Nanobody variants against a Paenibacillaceae DUF1877 family protein

Target, a DUF1877 family protein or one domain of it: MSSEMINSSYYVGFEGEPELTLIYENLNDRYELRLWNGYFETLLDCMFEQVTDQSGILYEYSIYEGWYEESPWEIKNIKEAIQLFKSFDATKLTEDRVKVSKNIIATLPALASDIVTFLEQAITNGNRVFIVYE

Starting nanobody (VHH): EVQLLESGGGEVQPGGSLRLSCAASGFTFSRHIMSWYRQAPGKQREWVSVIYTGGRTEYAESVKGRFTISRDNAKNTLYLQMSSLRAEDTAVYYCAKSRGFSLLVGTIYWGQGTLVTVKP

Co-folded model of the target and the binder:
Amino acid sequence: MSSEMINSSYYVGFEGEPELTLIYENLNDRYELRLWNGYFETLLDCMFEQVTDQSGILYEYSIYEGWYEESPWEIKNIKEAIQLFKSFDATKLTEDRVKVSKNIIATLPALASDIVTFLEQAITNGNRVFIVYE
Amino acid sequence: EVQLLESGGGEVQPGGSLRLSCAASGFTFSRHIMSWYRQAPGKQREWVSVIYTGGRTEYAESVKGRFTISRDNAKNTLYLQMSSLRAEDTAVYYCAKSRGFSLLVGTIYWGQGTLVTVKP
Repeated sequence: MSSEMINSSYYVGFEGEPELTLIYENLNDRYELRLWNGYFETLLDCMFEQVTDQSGILYEYSIYEGWYEESPWEIKNIKEAIQLFKSFDATKLTEDRVKVSKNIIATLPALASDIVTFLEQAITNGNRVFIVYE
Repeated sequence: EVQLLESGGGEVQPGGSLRLSCAASGFTFSRHIMSWYRQAPGKQREWVSVIYTGGRTEYAESVKGRFTISRDNAKNTLYLQMSSLRAEDTAVYYCAKSRGFSLLVGTIYWGQGTLVTVKP
């Protein structure tokens, strides 16, 4: 638990660029997954074509509200968010759909998996999860 | 209302240099990722280079080491310094602005382009 308190792997190399952080807390412990906002937006854009129900995170992203308007922003339905990120289909991320930069094809599947793990850990412990946008 | 106006294209000999400019208006330039693309005759438009809001840059392998992207946020201007030009660099070069920070080639605003011709 303590060895994974902050994971900033998806922000390395983006210092000075917009950061997005997933956070949950226990009494005195804080757990963070920090990432470049562009990775988050790219991942959400990929899933926009893959889901029929655009609620929660995907809805708030589509109208630029949620964490863009109010930070920290709580993920009210963590189970729904888990299902969203589990739905990411990397086989639909083709080279003609992405800019040729920074191993995006390899990075997005790993990020989606780590988001799922982060959210599953939070819900197992009964924690609330927040998105912080800076 | 978004406007992207490229300039600086022209004819050049192999090994020569050109500097392209893109004057931007209609959005907060400093808050947007900016890119250069190019389209050679009979080919699809291809990505050339990107500059992020914090100044980080990336390049297509075909131009790495020869092209330098830069921006002047005070002048709302994007630049592409091209050197060691080759015949295969002949193309119309486009300035591009993406929606938000997404890396997908979704909705992109394009300039009109500026022609670069490298004579054989």

The site is largely acidic. Target E41, D45 and E49 lie along a helix, with W36 on a strand and F14 and E17 in a loop. Another stretch of the target supplies basic R97 and K99 and nonpolar V98 and V100.

Every structure and binding effect here is computed, and none is measured. Numbering runs sequentially along each chain and follows no antibody scheme. Each mutant is compared with the parent, meaning the best design so far. The first parent is the starting nanobody, which cannot be placed reliably on the target.

1. V50M changes a CDR2 valine whose contacts are unknown, since the parent's pose is uncertain. The edit is predicted to be tolerated, ranking about level, and the parent keeps V50. M50 rests against target V100, but this nonpolar contact apparently adds little.

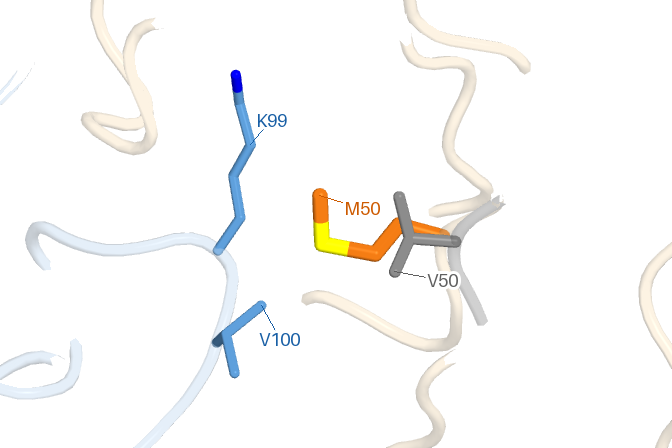
V50M is shown near target K99 and V100, with the old side chain gray, the new one orange and target residues blue. Each close-up shows one of several predicted models, with close polar atoms joined by dashes; the description keeps to bonds found in a majority of the models.

2. I108N replaces a hydrophobic CDR3 residue, also without assignable contacts, with a small amide. Computed binding goes up, and this mutant becomes the parent. N108 has no consistent partner on the target in this model, so direct contacts do not explain the gain.

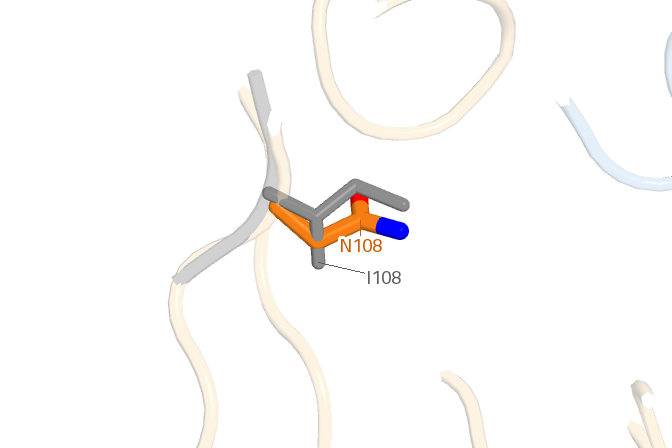
I108N is shown with no target residue near enough to draw.

3. Y52R puts a positive charge in CDR2, where the tyrosine lies against target E17 and W36. It ranks far lower, and Y52 stays. The mutant has no dependable pose. A flexible arginine probably cannot replace the packing of a flat ring, even with an acidic neighbor available.

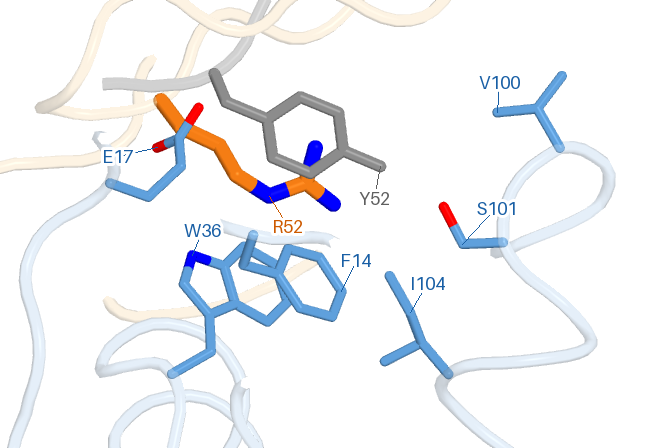
Y52R is shown among target residues including F14, E17 and W36.

4. L104N makes a CDR3 side chain polar where it touches target S101 and I104. The edit is predicted to be severely damaging and is dropped. The binder's placement becomes uncertain, plausibly because an amide is costly to bury where leucine supplied nonpolar packing.

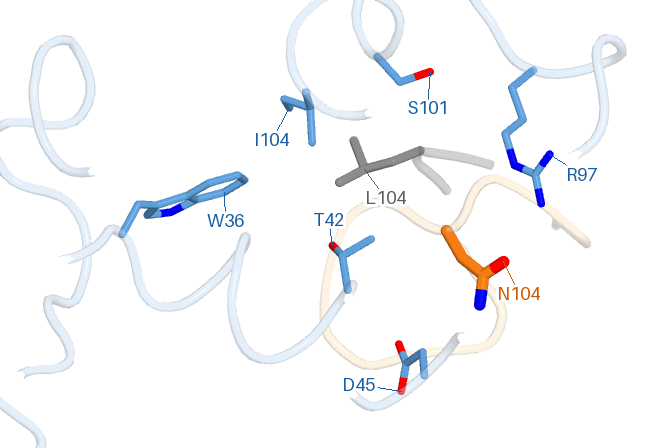
L104N is shown with target residues including D45, R97, S101 and I104.

5. G54P alters a CDR2 glycine whose backbone hydrogen bonds to target E17. Computed binding goes down sharply, so the parent is unchanged. No reliable pose emerges. Proline lacks a backbone NH and restricts the shape of a turn, and either property could upset the contact with E17.

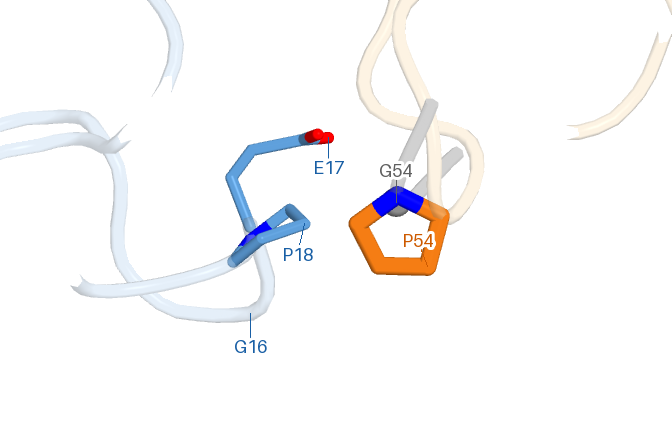
G54P is shown beside target G16, E17 and P18.

6. R99Q shortens and neutralizes a CDR3 arginine that leans on target Y61 and hydrogen bonds to both its backbone and its side chain. This mutant ranks lower and is set aside. Its pose is too uncertain to assign contacts, but glutamine likely lacks the reach and charge that suit this acidic surface.

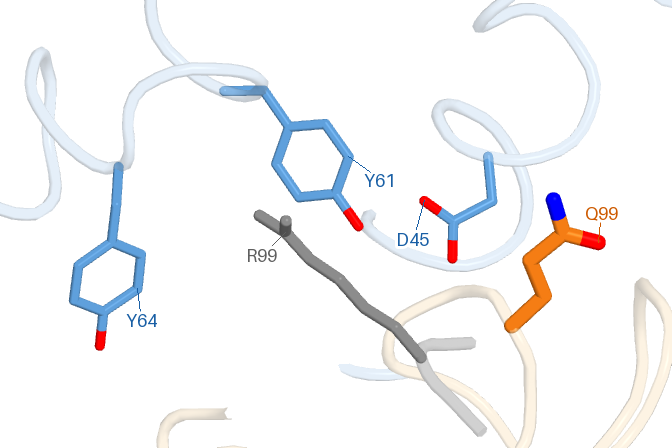
R99Q is shown near target D45, Y61 and Y64.

7. Y52D swaps the CDR2 ring lying on target E17 and W36 for a short acid. The edit is predicted to be very damaging, and tyrosine is retained. The complex cannot be modelled with confidence. Repulsion from E17 may contribute, but since both charges fare badly here, loss of the ring is the simpler explanation.

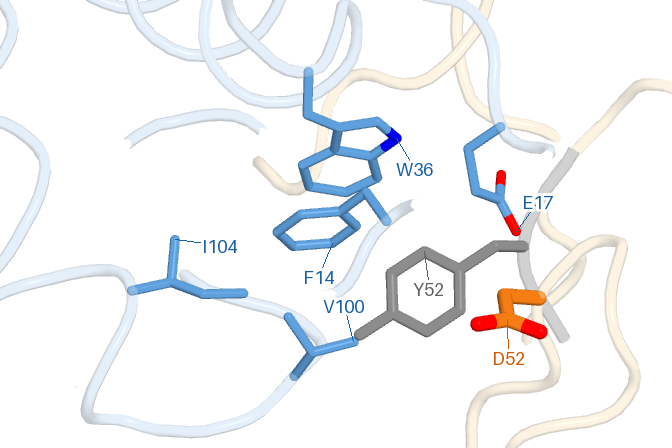
Y52D is shown with target F14, E17, W36, V100 and I104.

8. E58T changes a CDR2 glutamate that sits against target V100. Computed binding goes down, and E58 stays. With no trustworthy pose for the mutant, the cause is unclear, though the shorter, branched threonine may fail to reach V100.

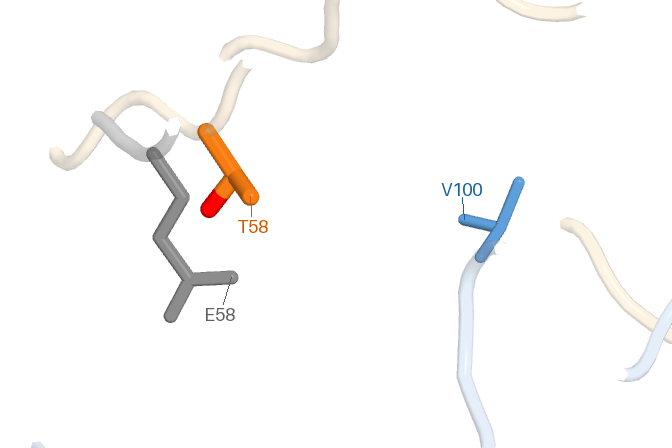
E58T is shown next to target V100.

9. G106S adds a small hydroxyl side chain in CDR3, where glycine only grazes target T94. The edit is predicted to be advantageous and joins I108N in the parent. S106 hydrogen bonds to target E49, and binder L103 gains packing against target K99. Serine probably helps anchor the loop by giving the carboxylate a donor while adding little bulk.

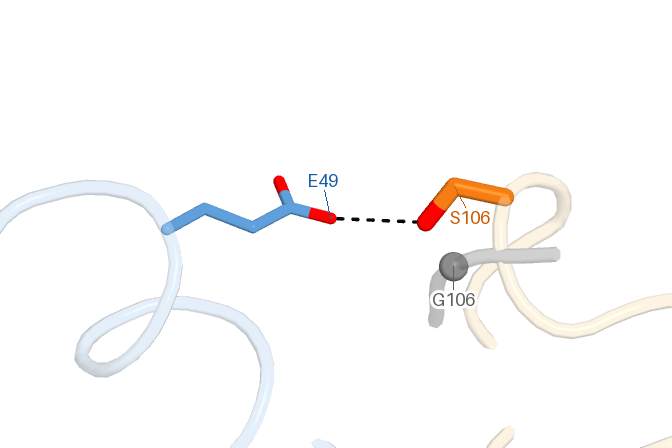
G106S is shown beside target E49.

10. F101D puts an acid in place of a CDR3 phenylalanine that contacts target P18 and hydrogen bonds through its backbone to target E41. The mutant ranks far higher and becomes the parent. D101 keeps the backbone bond and adds a hydrogen bond to target N37, although its charge sits close to that of E41. In CDR2, G55 and R56 gain backbone bonds to target E17 and R56 packs against it, while T53 loses its bond to E17. The N37 bond and the resettled CDR2 together seem to outweigh any repulsion.

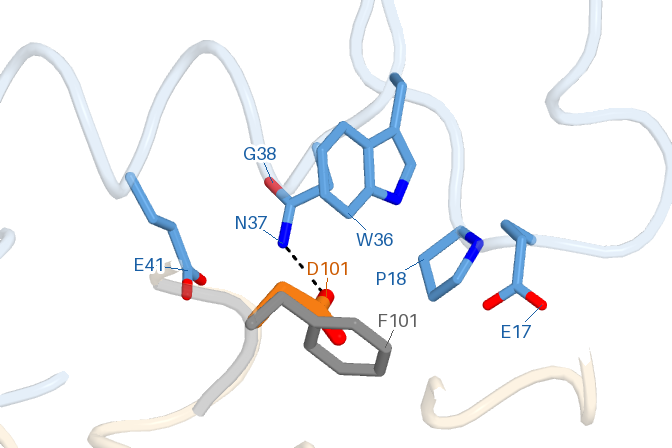
F101D is shown among target residues including P18, N37 and E41.

11. D101S removes that CDR3 carboxylate, which bonds to target N37 and lies near target E41. Computed binding goes down, so D101 is kept. Binder S101 preserves the backbone bond to E41 but makes none to N37, and binder L103 loses its packing on target K99. This suggests that the N37 bond is worth more than relief from the nearby like charge.

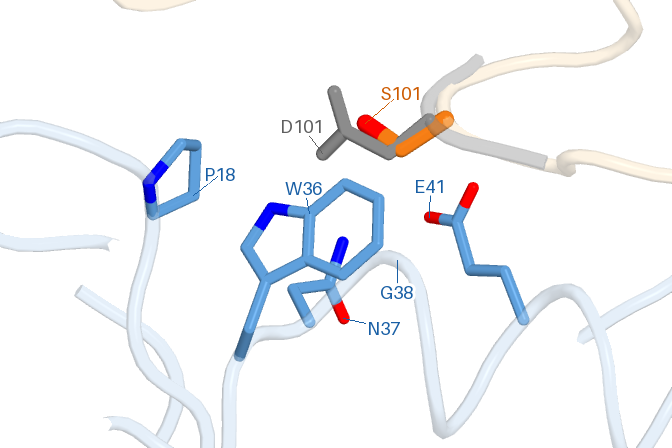
D101S is shown with target P18, W36, N37, G38 and E41.

12. G54H places a ring on the CDR2 glycine whose backbone bonds to target E17. It ranks lower and is not carried forward. H54 keeps that bond and binder T53 gains one to E17, but G55 and R56 lose their backbone bonds to it, and R56 loses its packing there too. A side chain at this position probably reshapes the turn around the glutamate.

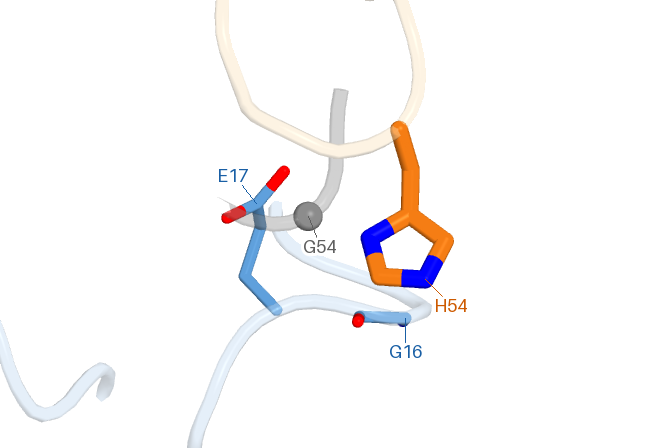
G54H is shown beside target G16 and E17.

13. L104W enlarges a CDR3 leucine that, in the current parent, nestles against target D45, C46 and R97 and makes a backbone bond to target K99. The edit is predicted to be damaging, and leucine stays. W104 keeps those packing partners, adds target E49 and V98, and hydrogen bonds to E49, but the K99 bond is gone. Binder T53, D101 and S102 each gain a contact, while Y52 loses its packing on target E17 and G55 and R56 lose their backbone bonds to it. The large ring may shift the binder enough to trade useful contacts for poorer ones.

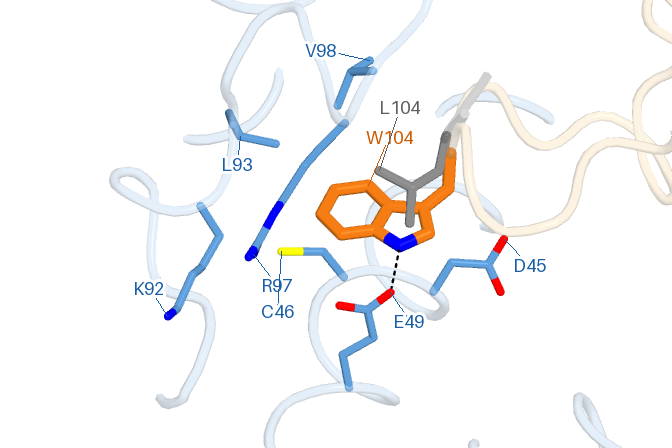
L104W is shown among target residues including D45, C46, E49, R97 and V98.

14. G54Q adds a flexible amide at the CDR2 glycine that bonds to target E17. Computed binding goes down, leaving the parent as it is. Q54 retains the backbone bond and touches target G16 and E17, while binder S35 meets target K99 and T53 bonds to E17. However, binder Y52 stops packing on E17, G55 loses its backbone bond to it, and R56 loses its bond to the backbone of target G13. As with histidine, disturbing the rest of the loop seems to be the cost.

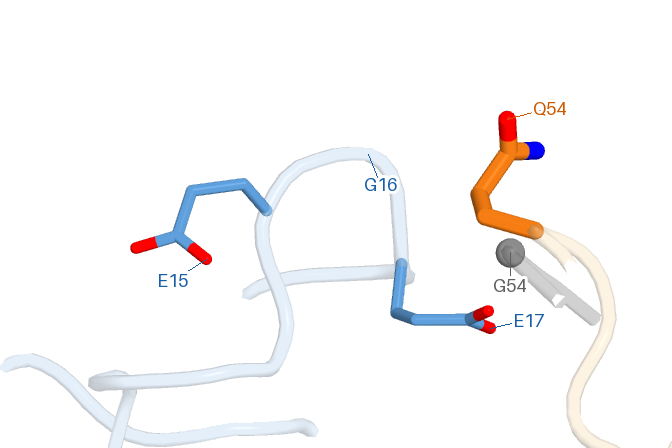
G54Q is shown near target E15, G16 and E17.

15. G54P is made again, now in a parent carrying D101 and S106, where the glycine backbone still bonds to target E17. The mutant ranks far lower, and G54 remains. This time a pose is available: P54 lies against target G16 and E17 but makes no backbone bond. Binder T53 gains a bond to E17, while G55 and R56 lose theirs and R56 no longer packs there. Losing the bond at position 54 itself may be why proline costs more than histidine or glutamine.

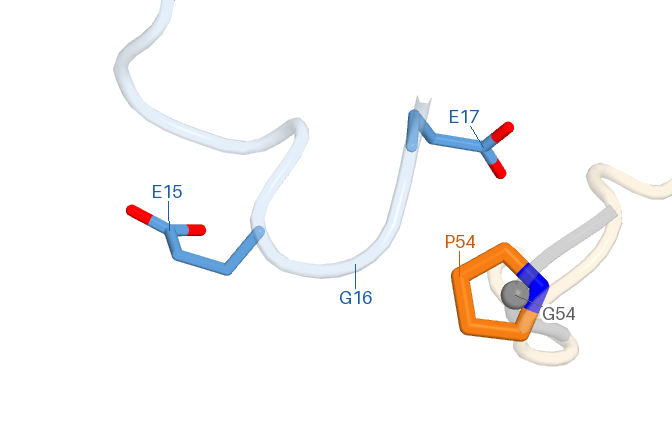
G54P is shown with target E15, G16 and E17.

The best design is F101D/G106S/I108N, which ranks far higher than the start and has a confidently predicted interface.

Final nanobody: EVQLLESGGGEVQPGGSLRLSCAASGFTFSRHIMSWYRQAPGKQREWVSVIYTGGRTEYAESVKGRFTISRDNAKNTLYLQMSSLRAEDTAVYYCAKSRGDSLLVSTNYWGQGTLVTVKP

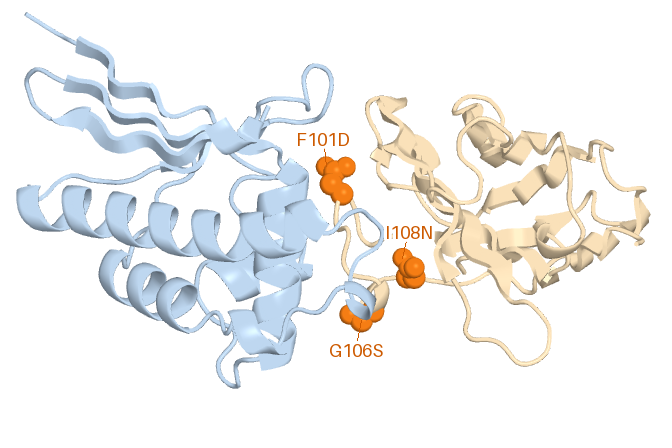
The final complex is shown with the target pale blue, the binder pale orange and the side chains changed by F101D/G106S/I108N as orange spheres.

For this target, the predictions favor a CDR3 that combines polar anchors with moderately sized hydrophobic residues. Binder R99 supplies a long cation that forms a salt bridge with target D45 and bonds to the backbone of target Y61 and S62. Short polar side chains suit binder D101, S102 and S106, which bond to target N37, D45 and E49 respectively. Binder L103, L104 and V105 provide nonpolar packing and make backbone bonds along the target's R97 to K99 stretch. Asparagine is preferred to isoleucine at binder position 108, and in the final model it bonds to target K99.

In CDR2, the predictions favor an aromatic Y52 against target F14, E17 and W36, and a glycine at 54 so that the backbone of residues 54 to 56 can hold E17. Glutamate also outranks threonine at binder position 58. Binder I33 on target W36 and framework W47 on target K99 and V100 round out the interface, though neither is varied here.

The changes the predictions argue against are a charged replacement for binder Y52, a side chain at 54 (proline above all), glutamine for R99, and either a small amide or a bulky ring for L104. Extra contacts at an edited residue can come with lower computed binding, so check what each edit does to the hold on target E17.